Q: An arginine at the start of a short helix stands out in this site on ThiS, a sulfur carrier protein from Gammaproteobacteria. The target sequence is: MKIQVNEQVVEVADNTNIERLLLQLDKPLMGSAVAVNQEVITRSQWESYIINEGDNISLFQAIAGG

The binder is an antibody Fv, numbered sequentially along each chain, and starts as: VH: EVQLLQSGAELVRPGALVKLSCKASGFTITDYYIHWVKQRPEQGLEWFGWILPEGGVIIYDPKFQGKASITADTSSNTAYLQLSSLTSEDTAVYYCAGAKDGELYIEYWGQGTSVTVSS VL: DVLMTQTPLSLPVSLGDQASISCRSSQSLLRSNGNNEIEWYLQKPGQSPKLLIYKASNRASGVPDRFSGSGSGTDFTLKISRVEAEDLGVYYCFQSNLLPPTFGGGTKLEIK

Computed backbone of the complex, before any changes:
């Protein structure tokens, strides 16, 4: 399925959750924040939140990455 | 007992820099999003940022970016707010507040820190 | 930004009256999970805000049952069935669902 991440098209497998998306994009699980369609999804919810086709995802990263 | 204890009042001159502290007790800040909220004298509440202290990711309201710098020290269970290039518009009470990871609502509030910018 | 419009701005009451405060959001606060993510806070004179209602209708711990929240989507109401002196202060609605989080302008509950 196709989604947008920070305004770029990304292809992911069906039933991908937010945690798997971050791992696929090589983003740290510590030091990230996520909104889906402007809705904040807190870190503890990432393993249970299933991404849908056409979702617009905003990723925020800590400066200097660890 | 759950508490957010903020540092004492600040009286400063224009152009100064201040760093305010917000120490948690009764819970660990790594399980929380720590919000910062401004309230000018006799005005309403204005959100301007939060931090997830574990990992240090921060979201600012764009109006406060450059003015405010939010940090946290997980080893001391303390969040910090630094305000720079102070003007009379920065005279306010600044609150820290906690929202547990998994919830979106703010549950706990600090007592607030008064910052007065006076020439 | 999501605009949170509270009415009235000032609400003078007598003790024992029912009070009703409205909050309207410029965008729906109904999340995909079915929750309406809106909160009500009371700020008493000289104090920090205190959580009264979360997720539109749930009373926070220690909040008397004379407080109730209702509404869905964009229209929300806080009701106080019998106003007591300890209820005086400024009431704020708040949403943290959509970035950036935003407060309503406040409603001052005062004795007439």
């Amino acid at each position: 399925m196709k989604i947008q991440v920070n305004e770029q098209v990304v292809e992911v497998a069906d039933n991908t959750n937010i945690e798997r998306l971050l791992l696929q994009l090589d983003k740290p699980l510590m030091g990230s924040a996520v909104a889906v369609n402007q809705e904040v999804i807190t870190r503890s919810q990432w393993e249970s939140y299933i991404i849908n086709e056409g979702d617009n995802i905003s990723l925020f990263q800590a400066i200097a990455g660890g | 007992e759950v508490q957010l204890l903020q540092s004492g009042a600040e009286l400063v001159r224009p152009g100064a820099l201040v760093k305010l502290s917000c120490k948690a007790s009764g819970f660990t800040i790594t399980d929380y999003y720590i919000h910062w909220v401004k309230q000018r004298p006799e005005q309403g509440l204005e959100w301007f940022g939060w931090i997830l202290p574990e990992g240090g990711v921060i979201i600012y309201d764009p109006k406060f970016q450059g003015k405010a710098s939010i940090t946290a020290d997980t080893s001391s269970n303390t969040a910090y707010l630094q305000l720079s290039s102070l003007t009379s518009e920065d005279t306010a009470v600044y609150y820290c507040a906690g929202a547990k990871d998994g919830e979106l609502y703010i549950e706990y509030w600090g007592q607030g820190t008064s910052v007065t910018v006076s020439s | 930004d999501v605009l949170m419009t509270q009415t009235p701005l000032s609400l003078p009451v007598s003790l024992g009256d029912q009070a009703s405060i409205s909050c309207r959001s410029s965008q729906s606060l109904l999340r995909s999970n079915g929750n309406n993510e809106i909160e009500w806070y009371l700020q008493k004179p000289g104090q920090s805000p205190k959580l009264l209602i979360y997720k539109a209708s749930n009373r926070a711990s220690g909040v008397p049952d004379r407080f109730s929240g209702s509404g869905s989507g964009t229209d929300f109401t806080l009701k106080i069935s019998r106003v007591e002196a300890e209820d005086l202060g400024v009431y704020y609605c708040f949403q943290s669902n959509l970035l950036p989080p935003t407060f309503g302008g406040g409603t001052k509950l005062e004795i007439k």

How does it meet that arginine, R43?

A: Heavy-chain E54 and D101 form salt bridges with it. Other heavy-chain residues cover the target's strands at A33 and F60, while the light chain follows the target loop from Q38 to V40. Every structure and binding outcome here is predicted by modeling the complex, not measured. Each round is compared with the reference, the best design so far.

Q: What does heavy-chain Y33H do in CDR-H1?

A: It brings a predicted loss. The tyrosine rests against target T42 and hydrogen-bonds to the R43 backbone. Histidine may be too short to do the same, but the complex cannot be modeled reliably with it.

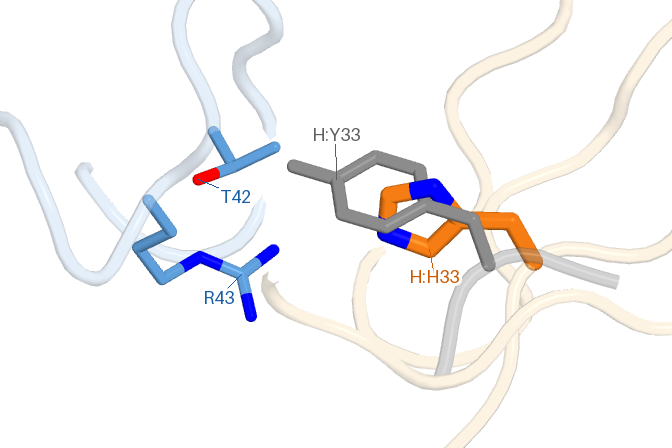
Heavy-chain Y33H near T42 and R43, with the old side chain gray, the new one orange and target residues blue. The close-ups each come from a single predicted structure, whose polar contacts are dashed; a bond that most other predictions lack is treated as absent in the text.

Q: And heavy-chain I59R, in CDR-H2?

A: The predicted loss is large. Isoleucine lies against target F60, and with arginine no dependable placement emerges. A long, charged side chain probably suits that nonpolar spot poorly.

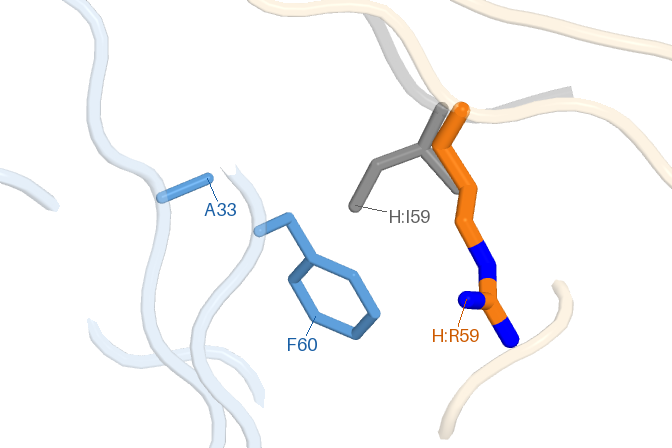
Heavy-chain I59R with target A33 and F60.

Q: What about light-chain R31N, in CDR-L1?

A: This swap gives a predicted gain and enters the reference. Arginine leans on target E39 and hydrogen-bonds to the V40 backbone, whereas asparagine only grazes E39. Elsewhere, light-chain N33 gains a hydrogen bond to Q45 and heavy-chain L104 reaches T42, while heavy-chain T30 and Y33 let go of R43, and Y33 of T42. The smaller residue may let the binder settle differently.

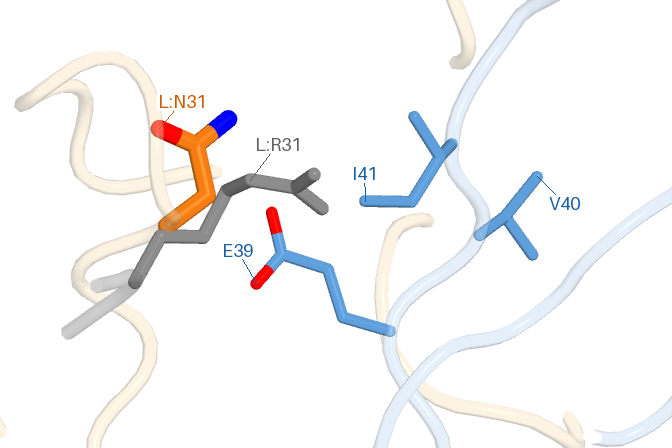
Light-chain R31N with target E39, V40 and I41.

Q: How does light-chain L99G fare in CDR-L3?

A: A large predicted loss follows. The leucine nestles against target V40 and F60 while its backbone hydrogen-bonds to Q38. Glycine removes that nonpolar cover and may loosen the loop, and the modeled arrangement becomes uncertain.

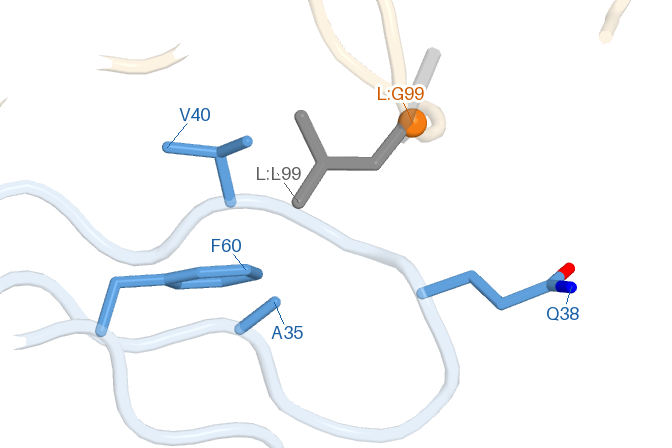
Light-chain L99G with target A35, Q38, V40 and F60.

Q: Suppose heavy-chain G55Q in CDR-H2 comes with light-chain S32N and N97R, in CDR-L1 and CDR-L3?

A: Together they produce a large predicted loss. R97 forms a salt bridge with target E39 but lacks N97's backbone pairing with V40. N32 gives up the serine's hydrogen bonds to E39, and Q55, like the glycine, only skims the target. The new charge pair seems not to repay the missing hydrogen bonds, though no single swap can be blamed.

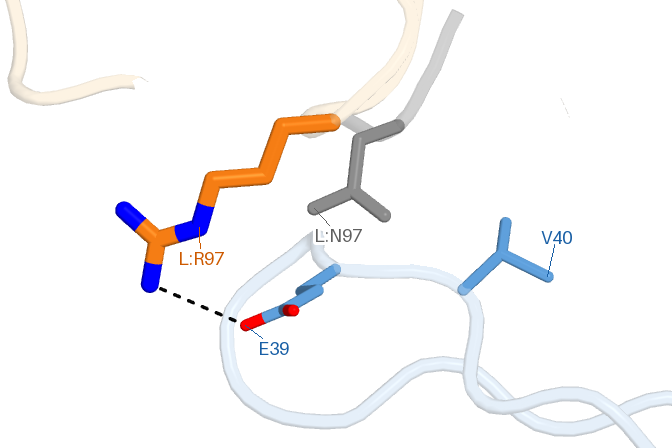
Light-chain N97R with target E39 and V40.

Q: What happens with light-chain Q27E in CDR-L1, plus L98F and L99S in CDR-L3?

A: The set scores as a large predicted loss. In the reference, Q27 just brushes target Q38, L98 lies along Q38 and E39, and L99 covers V40 and F60. The variant has no trustworthy placement. Losing L99 is a plausible cause, given the glycine result, but the effects cannot be separated.

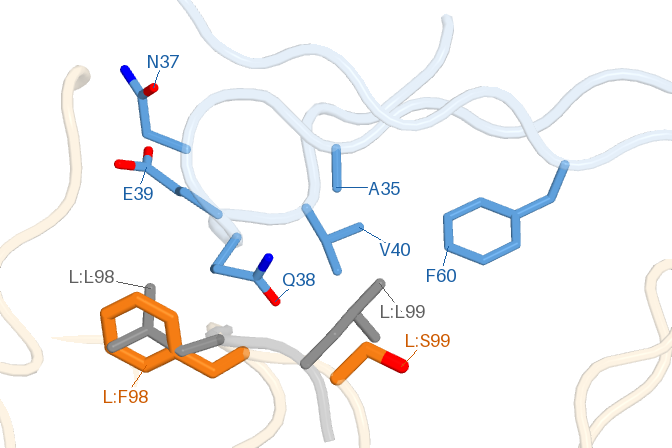
Light-chain L99S and L98F beside target Q38, E39, V40 and F60.

Q: Then heavy-chain V57I, in CDR-H2?

A: One added carbon brings a large predicted loss. Valine fits against target S32, A33, F60 and Q61. Isoleucine keeps S32 and A33 and picks up G31, but leaves F60 and Q61, which suggests a tight limit on size or shape.

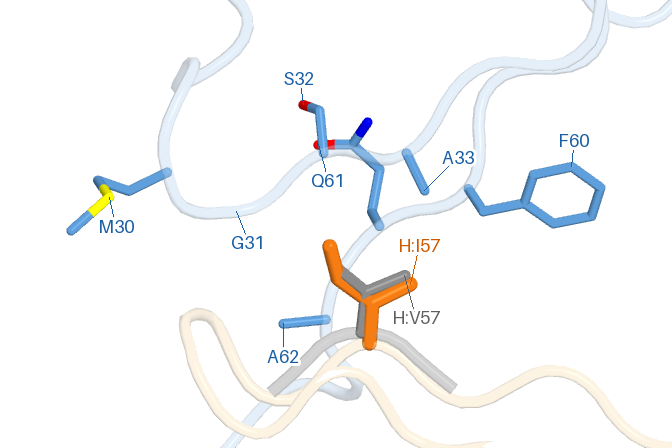
Heavy-chain V57I with target G31, S32, A33, F60 and Q61.

Q: How about heavy-chain I59V in CDR-H2, with D101E and G102D in CDR-H3?

A: The result is a predicted gain, and all three carry forward. V59 keeps the contact with target F60. D101 has had no stable contact since R31N came in, but the longer E101 lies against R43 and hydrogen-bonds to its backbone. D102 only skirts T42 and S44, and heavy-chain W50 regains A33. The glutamate's reach is an appealing explanation, but the credit belongs to the group.

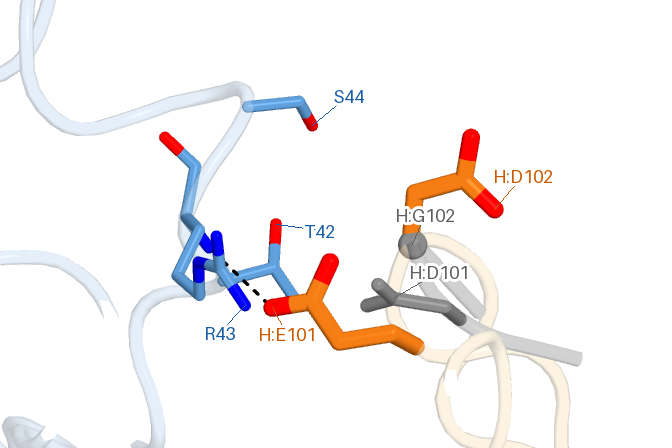
Heavy-chain D101E and G102D with target T42, R43 and S44.

Q: What does heavy-chain D102Y do in that same loop?

A: Predicted binding is about unchanged, so aspartate stays. Either side chain makes only glancing contact with target T42 and S44, so the ring apparently finds little to grip.

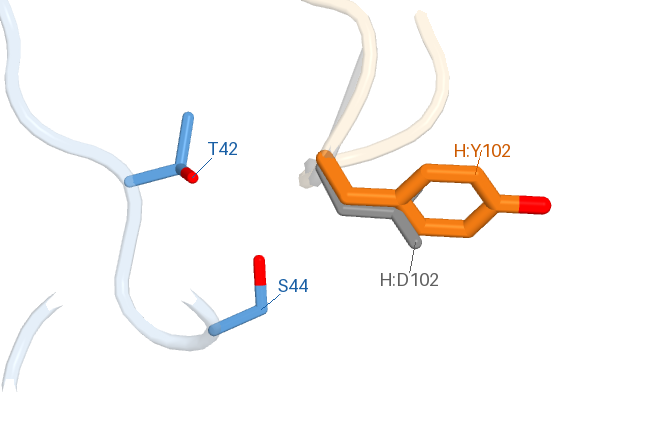
Heavy-chain D102Y with target T42 and S44.

Q: And light-chain P101L, in CDR-L3?

A: It yields a predicted gain and joins the reference. Neither residue holds a lasting contact with the target, so the effect is presumably indirect, perhaps through loop shape. Light-chain N97 trades its E39 contact for another hydrogen bond to the V40 backbone, and light-chain N31 settles against E39. Heavy-chain E101 reaches T42, while heavy-chain L104 leaves V40.

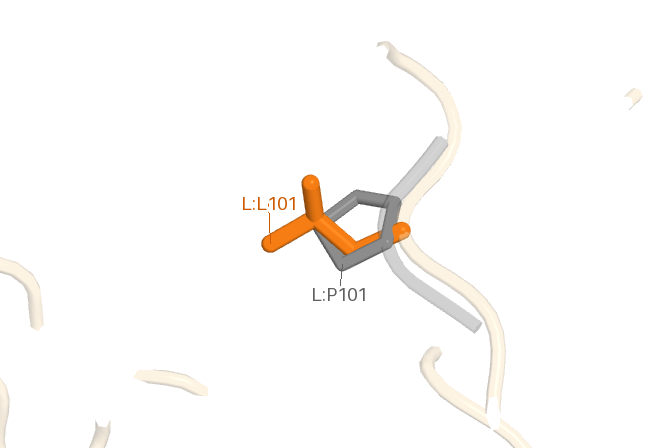
Light-chain P101L, with no target residue near enough to draw.

Q: What if heavy-chain D102G restores the original glycine?

A: There is no clear predicted change, and D102 remains. Aspartate brushes target T42 and S44, and glycine only T42. This side chain appears to contribute little, which points to I59V or D101E for the earlier gain.

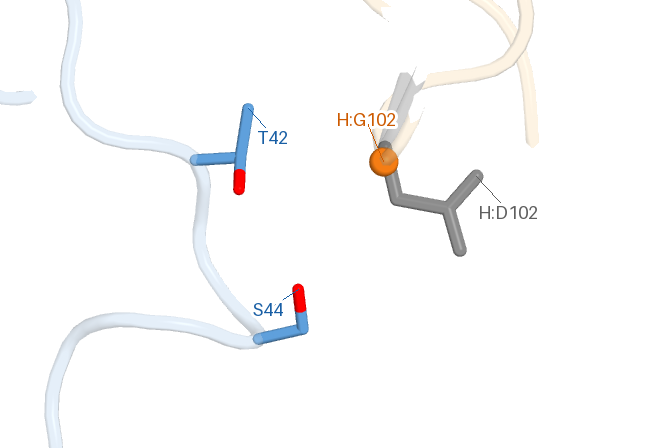
Heavy-chain D102G with target T42 and S44.

Q: How does light-chain S32G turn out, in CDR-L1?

A: It ends in a predicted loss. Serine hydrogen-bonds to target E39 through both backbone and side chain, and touches Y49. Glycine keeps only the backbone bond, and the contacts gained with P101L disappear. The small hydroxyl likely helps anchor this loop to the carboxylate.

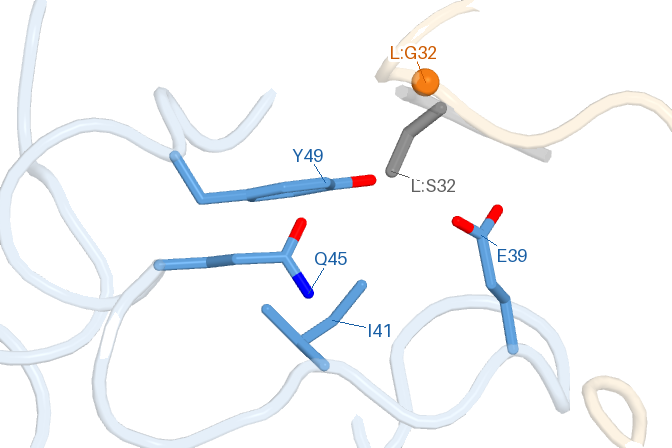
Light-chain S32G with target E39, I41, Q45 and Y49.

Q: What about light-chain L98V, in CDR-L3?

A: That is a predicted loss. Leucine spans target Q38 and E39, but valine reaches only Q38, and neighboring light-chain L99 drops a backbone hydrogen bond to Q38. Leucine's length seems to matter for lying along those side chains.

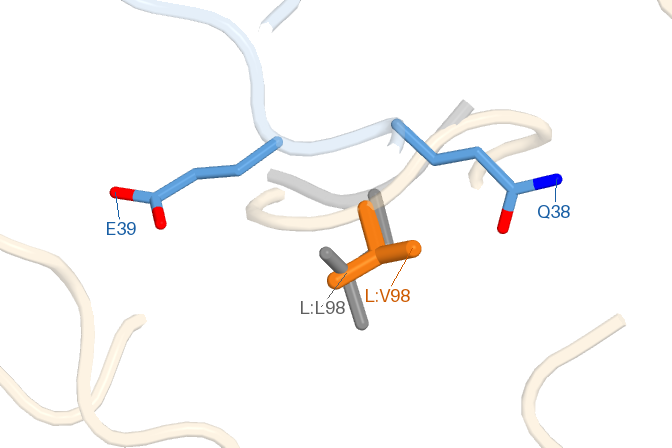
Light-chain L98V with target Q38 and E39.

Q: And next door, light-chain N97T?

A: The prediction stays roughly level, and N97 is kept. Threonine loses the side-chain hydrogen bond to target V40 but preserves the backbone pairing, while heavy-chain L104 returns to V40. That pairing, absent with arginine, looks like the more important link.

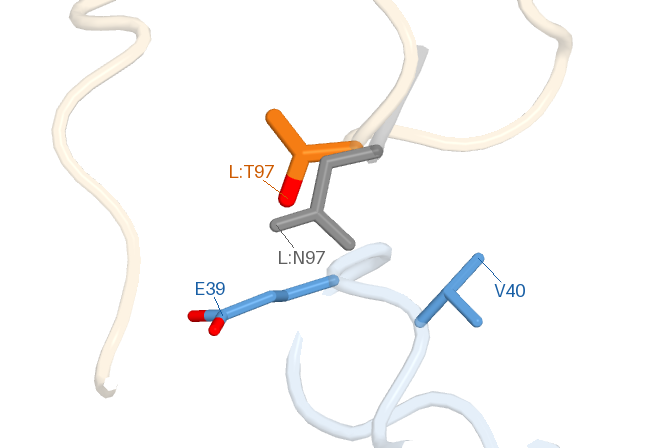
Light-chain N97T with target E39 and V40.

Q: What comes of heavy-chain W50M, in CDR-H2?

A: A predicted loss results. Tryptophan sits against target A33, while methionine finds no consistent partner. Heavy-chain E54 also loses its backbone hydrogen bond to R43, and light-chain N31 leaves E39. New light-chain contacts with Q45 apparently do not compensate. A broad, rigid ring probably fills the space over a small alanine better.

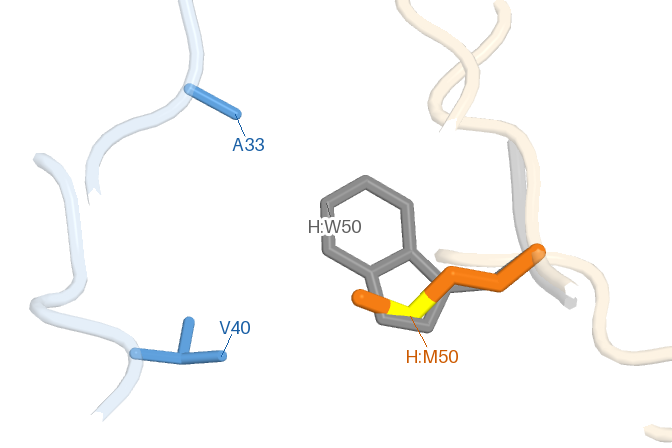
Heavy-chain W50M with target A33 and V40.

Q: How does heavy-chain G55Q do on its own?

A: It is about neutral in the predictions, so glycine stays. Glycine hardly meets the target, whereas glutamine lies against M30 and R43 and hydrogen-bonds to the G31 backbone. Heavy-chain E101 gains a salt bridge to R43 and D102 a hydrogen bond to S44. However, that chain's contacts from W50 to A33, E54 to R43 and E101 to T42 lapse, so the changes may cancel. This hints that the light-chain swaps drove the earlier combined loss, although the reference has since changed.

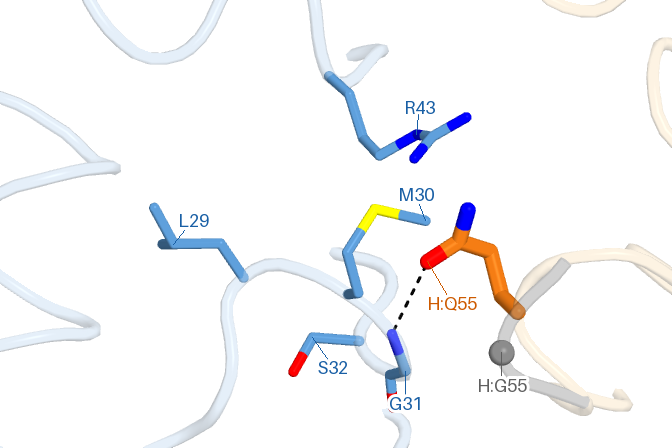
Heavy-chain G55Q with target M30, G31, S32 and R43.

Q: And heavy-chain D102E, in CDR-H3?

A: Predicted binding holds steady, and the reference stands. Glutamate, like aspartate, only grazes target T42 and S44, so extra length seems to offer nothing here.

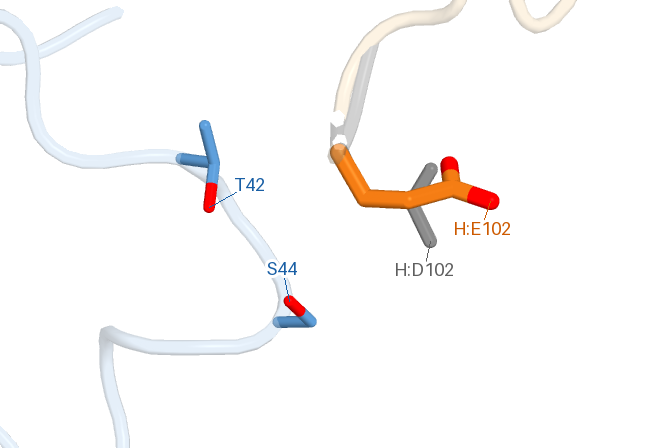
Heavy-chain D102E with target T42 and S44.

Q: Which design is best overall?

A: The one carrying heavy-chain I59V, D101E and G102D with light-chain R31N and P101L. It shows a large predicted gain over the start, and its interface is modeled with confidence. Its sequence is: VH: EVQLLQSGAELVRPGALVKLSCKASGFTITDYYIHWVKQRPEQGLEWFGWILPEGGVIVYDPKFQGKASITADTSSNTAYLQLSSLTSEDTAVYYCAGAKEDELYIEYWGQGTSVTVSS VL: DVLMTQTPLSLPVSLGDQASISCRSSQSLLNSNGNNEIEWYLQKPGQSPKLLIYKASNRASGVPDRFSGSGSGTDFTLKISRVEAEDLGVYYCFQSNLLPLTFGGGTKLEIK

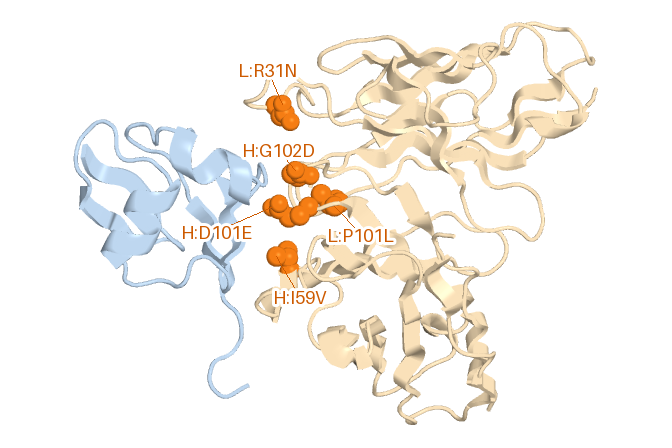
The final complex, with the target pale blue, the binder pale orange and side chains that differ from the start as orange spheres.

Q: What does this target want from a binder?

A: The predictions favor well-fitted nonpolar cover over target A33, V40 and F60: heavy-chain W50, V57 and a branched aliphatic residue at 59, plus light-chain L99. Along the target's Q38 to V40 loop, they favor light-chain S32 for its hydroxyl, L98 for its reach, and asparagine or threonine at 97 with the backbone pairing intact. Light-chain asparagine at 31 and leucine at 101 are preferred, apparently for indirect reasons. Around target R43, heavy-chain E54 and E101 supply packing and hydrogen bonds involving backbone atoms, though E101 is never tested alone. Heavy-chain 102 is permissive, and 55 accepts glutamine.

The predictions argue against arginine at heavy-chain 59, extra bulk at 57, histidine at 33 and methionine at 50, and against shrinking light-chain 32, 98 or 99. They also discourage trading established hydrogen bonds for a salt bridge to target E39.